# Side-chain substitutions in an antibody Fv designed against the DEAF1 SAND domain

The surface covered by this antibody Fv comprises a short helical segment, a face of strands and the adjoining loops. It belongs to the SAND domain of human deformed epidermal autoregulatory factor 1 homolog (DEAF1). All structures and binding effects are computational estimates, untested by experiment.

Target sequence: NWDPSVYDSELPVRCRNISGTLYKNRLGSGGRGRCIKQGENWYSPTEFEAMAGRASSKDWKRSIRYAGRPLQCLIQDGILN

Starting design: VH: QVQLQESGPGLVKPSETLSLTCTVSGFSVSSNPWHWVRQAPGKGLEWLGVIYQNGITFYNTPFTSRLTISVDTSKNQFSLKLSSVTAADTAVYYCARRRLHALDHWGQGTLVTVSS VL: EIVLTQSPDFQSVTPKEKVTITCRASQSVDYNLHWYQQKPDQSPKLLIKHADTLESGIPSRFSGSGSGTDFTLTINSLEAEDAATYYCQQYSKGKITFGQGTKLEIK

Numbering is sequential along each chain rather than by an antibody scheme. Binder residues are marked VH or VL, and unmarked numbered residues belong to the target. Each mutant is made from, and compared with, the working design, meaning the best so far.

(1) The Q53K substitution in VH CDR-H2 replaces a glutamine that hydrogen-bonds to target Asp8. For this mutant, predicted affinity holds steady, and the working design is unchanged. The lysine only grazes Tyr7, while VH Pro33 and VH Arg98 take up contact with Asp8, which may offset the lost bond.

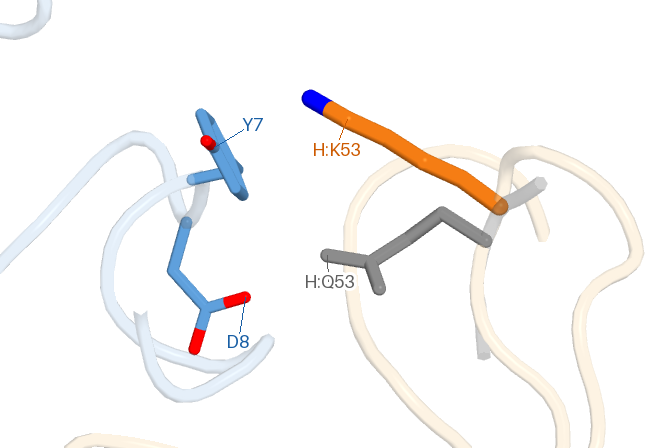
VH Q53K beside target Tyr7 and Asp8, with the old side chain gray, the new one orange and target residues blue. These views use one predicted model apiece and draw its polar contacts as dashes; the discussion ignores those that don't recur across predictions.

(2) VH H101S is combined with VL D30S/Y31W. Beforehand, VH His101 hydrogen-bonds to Ser5 and Tyr66 and rests against Pro12 and Tyr66, VL Asp30 bonds to the Gly68 backbone, and VL Tyr31 lies against Arg14. Versus the working design, the mutant is predicted to be a far weaker binder and is discarded. It cannot be placed reliably on the target, so contacts cannot show which substitution is responsible.

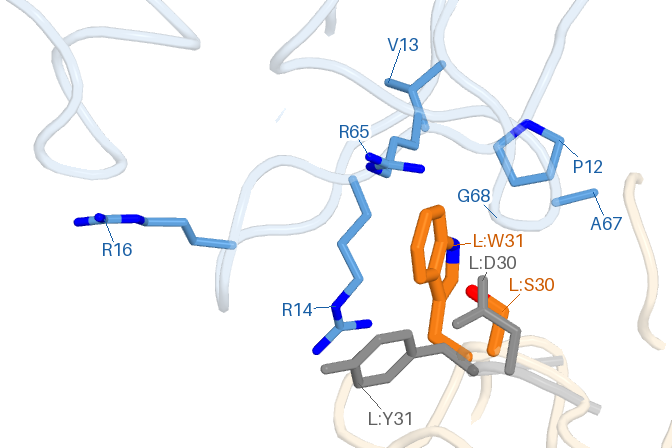
VL D30S/Y31W near target Pro12, Arg14, Arg16, Arg65 and Gly68.

(3) VL D30G removes the CDR-L1 side chain that hydrogen-bonds to the Gly68 backbone. It weakens modeled binding and is not retained. Glycine makes no lasting contact, and the salt bridge from VL Asp52 to Arg14 disappears, although VH gains contacts with Asp8 and Glu10. A side chain that reaches the target loop may help seat VL.

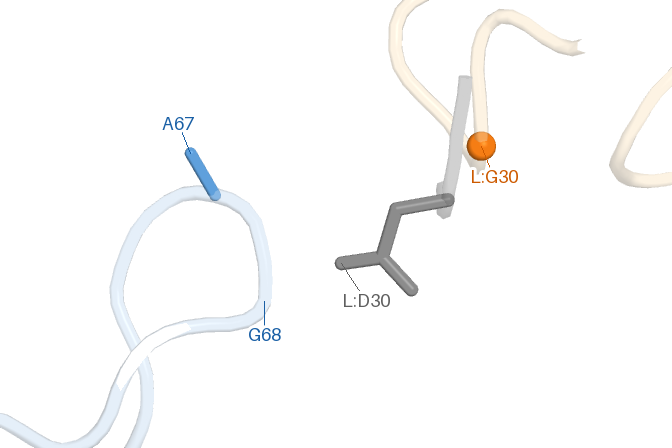
VL D30G beside target Ala67 and Gly68.

(4) VH Q53K is joined by VL D30Y/N32S. The original glutamine bonds to Asp8 and the aspartate to the Gly68 backbone, whereas the asparagine has no stable contact. For this mutant, predicted affinity improves, and it becomes the working design. VL Tyr30 lies against Ala67 and Gly68, while neither other new residue engages the target consistently. A broad ring plausibly suits these small loop residues, but its contribution is not isolated.

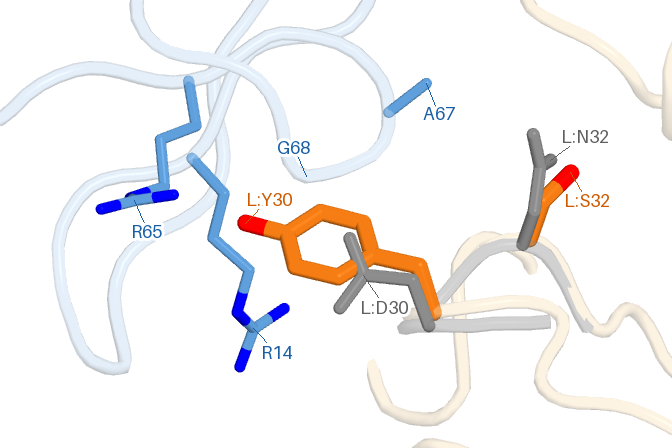
VL D30Y/N32S with target Arg14, Arg65, Ala67 and Gly68.

(5) VH R99Y replaces a CDR-H3 arginine that forms a salt bridge with Glu10 and a hydrogen bond with Tyr23. The mutant is expected to bind about as well as the working design, which stays in place. Tyrosine both lies against Glu10 and hydrogen-bonds to it, suggesting that a neutral contact can stand in for the charge pair.

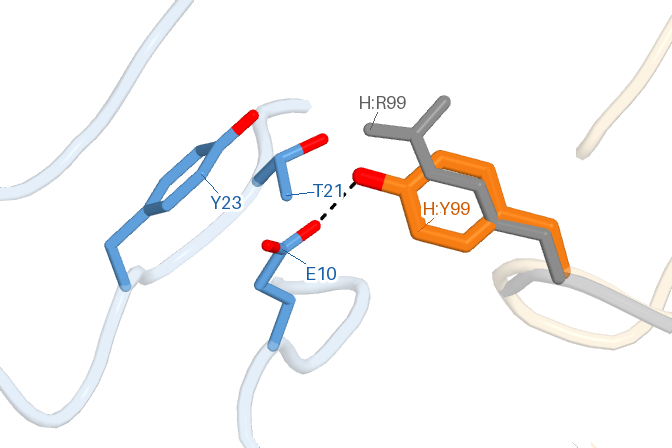
VH R99Y with target Glu10, Thr21 and Tyr23.

(6) VH H101I exchanges the CDR-H3 histidine that contacts Ser5, Pro12 and Tyr66 for a branched hydrocarbon. It greatly weakens predicted binding and is dropped. Isoleucine keeps only the Pro12 contact, and gains elsewhere do not compensate. The site probably needs the combination of a flat ring and hydrogen-bonding nitrogens that histidine offers.

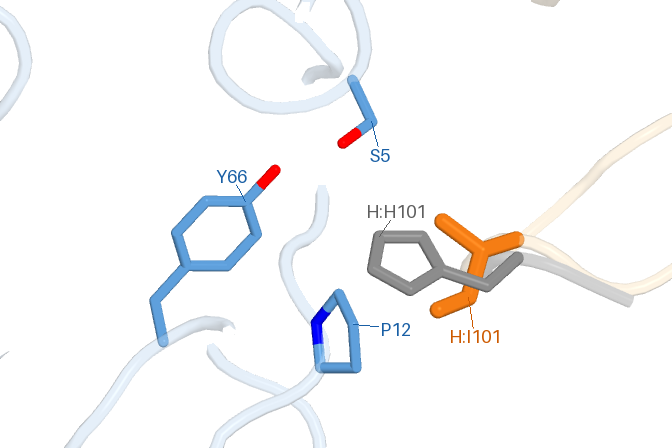
VH H101I among target Ser5, Pro12 and Tyr66.

(7) VL K93R alters a CDR-L3 lysine that brushes Asp3 and Pro4. For this mutant, computed affinity is essentially unchanged, so lysine stays. Arginine also reaches Asn1, but all its contacts are marginal. Although bonds to Asp3 and Asp8 appear elsewhere, exchanging one cation for another at this edge seems to matter little.

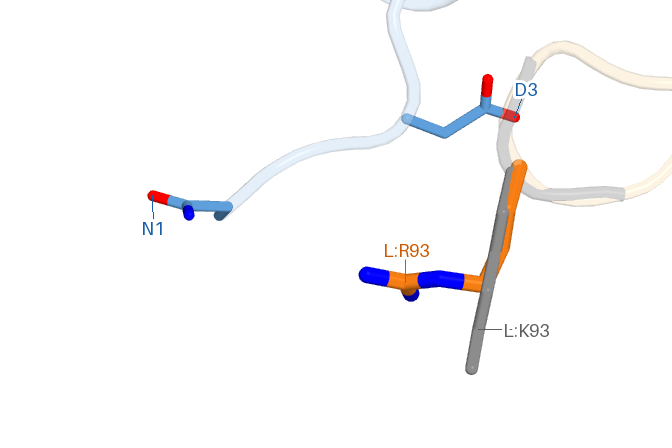
VL K93R near target Asn1 and Asp3.

(8) VL T53V replaces a CDR-L2 threonine in faint contact with Ser19. Versus the working design, the mutant is predicted to be the stronger binder and is carried forward. Valine touches Ser19 just as lightly, while VH Arg99 now packs against Glu10. The contacts do not clearly explain the benefit of trading a hydroxyl for a methyl.

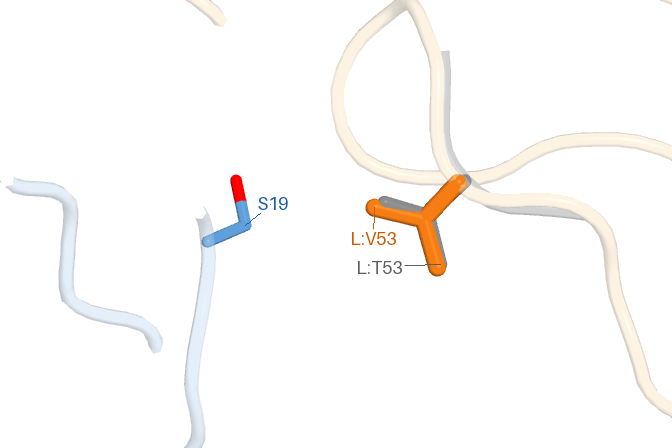
VL T53V beside target Ser19.

(9) VH R98Y changes a CDR-H3 arginine that only skims Ser5. It slightly improves modeled binding and enters the working design. The tyrosine hydrogen-bonds to Ser5, while VL Tyr91 loses its bond to that residue's backbone. A rigid ring may sit better against the target helix than a flexible, charged chain.

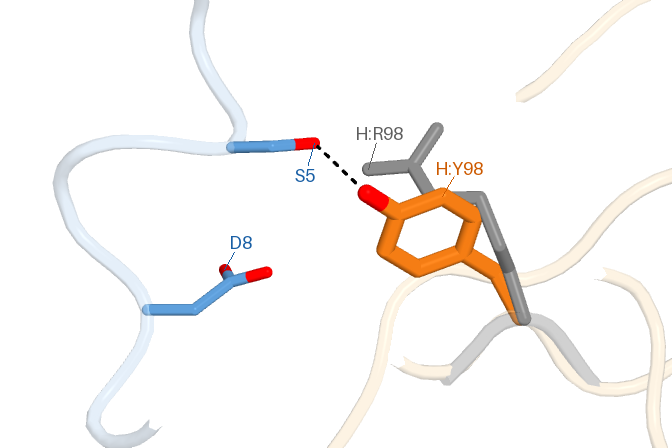
VH R98Y with target Ser5 and Asp8.

(10) VH Y98F/R99Y is combined with VL K93G. Beforehand, VH Tyr98 bonds to Ser5, VH Arg99 engages Glu10 and Tyr23, and VL Lys93 grazes Asp3 and Pro4. For this mutant, predicted affinity improves slightly, and all three substitutions are kept. VH Phe98 rests on Ser5, VH Tyr99 packs against and bonds to Glu10, and VL Gly93 remains peripheral. VL Tyr91 shifts its hydrogen bond from the Ser5 side chain to the backbone. The hydroxyl at VH 98 appears dispensable, but no single substitution can be credited with the gain.

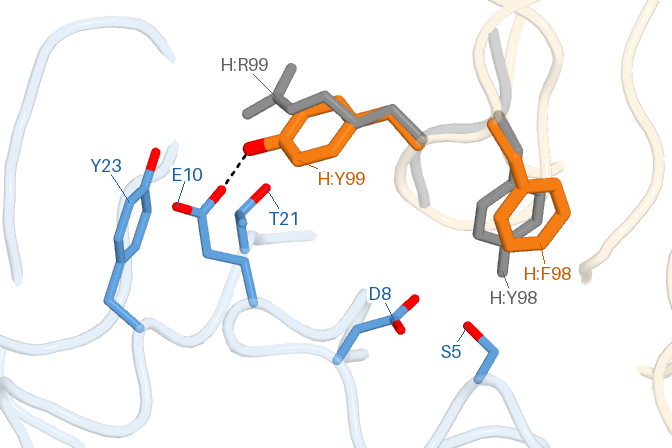
VH Y98F/R99Y with target Ser5, Asp8, Glu10, Thr21 and Tyr23.

(11) VH F98R restores arginine in place of the phenylalanine resting on Ser5. The mutant is expected to bind more weakly than the working design and is set aside. Arginine now hydrogen-bonds to Ser5, so the preference at this position probably reflects an aromatic ring more than a bond to the serine.

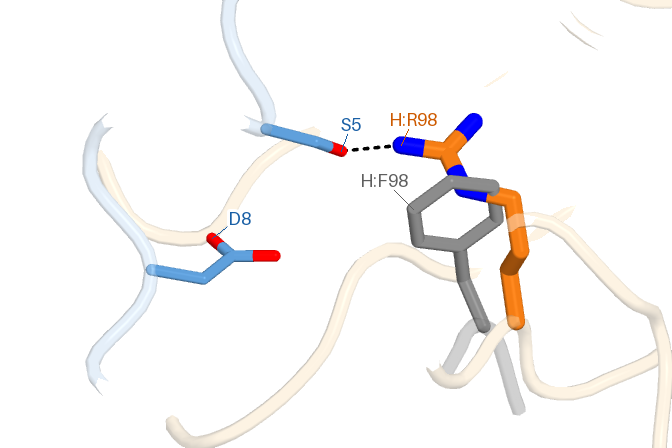
VH F98R with target Ser5 and Asp8.

(12) VL Y31D puts a carboxylate in place of the CDR-L1 ring lying against Arg14. It weakens predicted binding and is rejected. Aspartate keeps contact with Arg14 and adds a salt bridge, while VH Phe98 loses its packing on Ser5. The charge pair may not repay the lost ring surface and the cost of stripping water from a carboxylate.

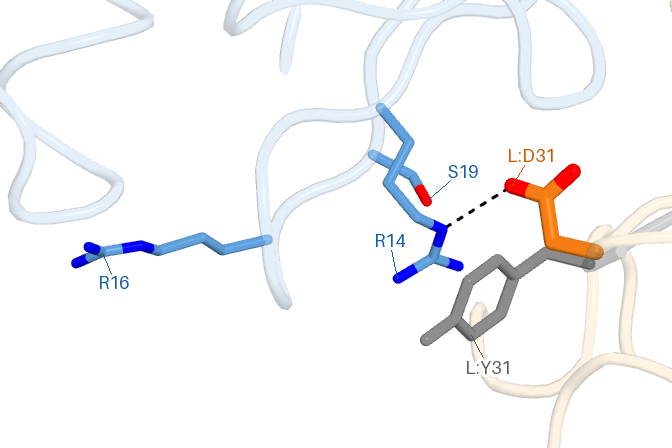
VL Y31D near target Arg14, Arg16 and Ser19.

(13) VL Y31F removes the hydroxyl from the same tyrosine on Arg14. For this mutant, modeled affinity holds steady, and tyrosine is retained. Phenylalanine also lies against Arg14, suggesting that the ring supplies the useful interaction, as aromatic faces often do beside arginine.

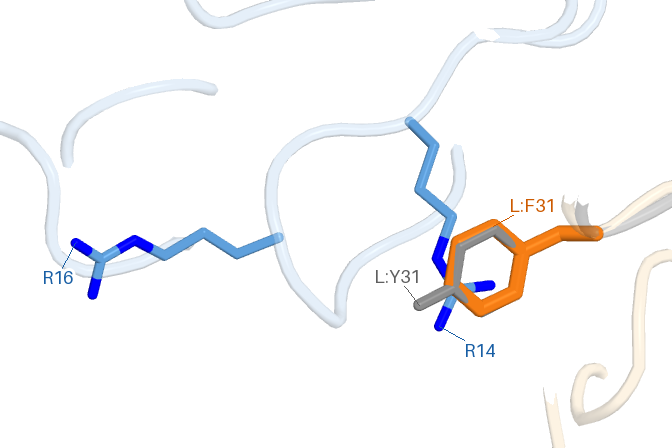
VL Y31F beside target Arg14 and Arg16.

(14) VH N32Y/Y52D/F98R changes all three VH CDRs, replacing an asparagine without stable contact, a tyrosine on Pro4 and the phenylalanine on Ser5. Versus the working design, the mutant is predicted to be the weaker binder and is not adopted. VH Tyr32 finds no lasting partner, and VH Asp52 and VH Arg98 only brush the target, although VH His101 gains a bond to Ser5. Lost ring packing on the helix is a plausible cause, but only F98R is shown to be unfavorable alone.

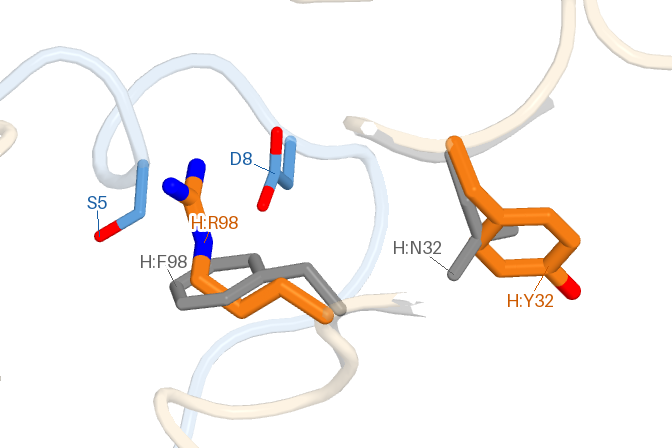
VH N32Y/F98R with target Ser5 and Asp8.

The best design overall is mutant 10, which carries VH Q53K/R98F/R99Y and VL D30Y/N32S/T53V/K93G. It is predicted to bind far better than the starting design, and its interface is modeled with confidence.

Final design: VH: QVQLQESGPGLVKPSETLSLTCTVSGFSVSSNPWHWVRQAPGKGLEWLGVIYKNGITFYNTPFTSRLTISVDTSKNQFSLKLSSVTAADTAVYYCARFYLHALDHWGQGTLVTVSS VL: EIVLTQSPDFQSVTPKEKVTITCRASQSVYYSLHWYQQKPDQSPKLLIKHADVLESGIPSRFSGSGSGTDFTLTINSLEAEDAATYYCQQYSGGKITFGQGTKLEIK

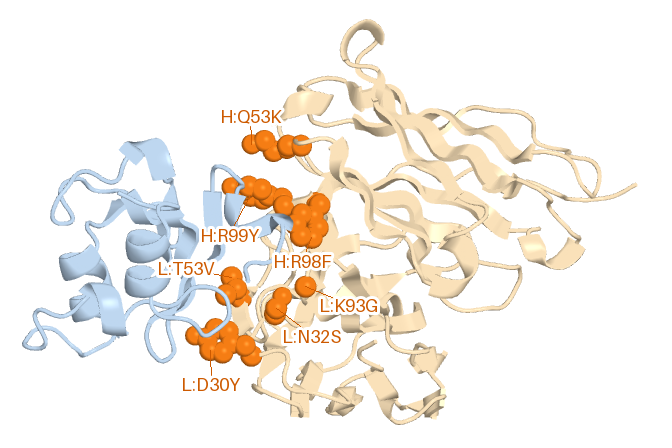
The final complex, with the target pale blue, the binder pale orange and side chains that differ from the start as orange spheres.

The predictions favor a binder that covers this surface with rings, supported by a few polar bonds. At the helix, VH Tyr52 and VH Phe58 cover Pro4, an aromatic residue at VH 98 meets Ser5, and VL Tyr91 engages Asp3 and Ser5. On the strands, VH Leu100 provides a hydrophobic contact across Glu10, Leu11, Pro12 and Thr21, while VH 99 can meet Glu10 with either arginine or tyrosine. Histidine is strongly favored at VH 101, against Pro12 and Tyr66, with VL His50 also resting on Pro12. Arg14 is served by tyrosine or phenylalanine at VL 31 and a salt bridge from VL Asp52. Tyrosine at VL 30, introduced only in combination, covers the loop around Gly68, and valine is preferred to threonine at VL 53 for unclear reasons.

The predictions argue against replacing VH His101, reducing VL 30 to glycine, or exchanging the rings at VH 98 and VL 31 for arginine and aspartate respectively, even when the exchange creates a hydrogen bond or salt bridge.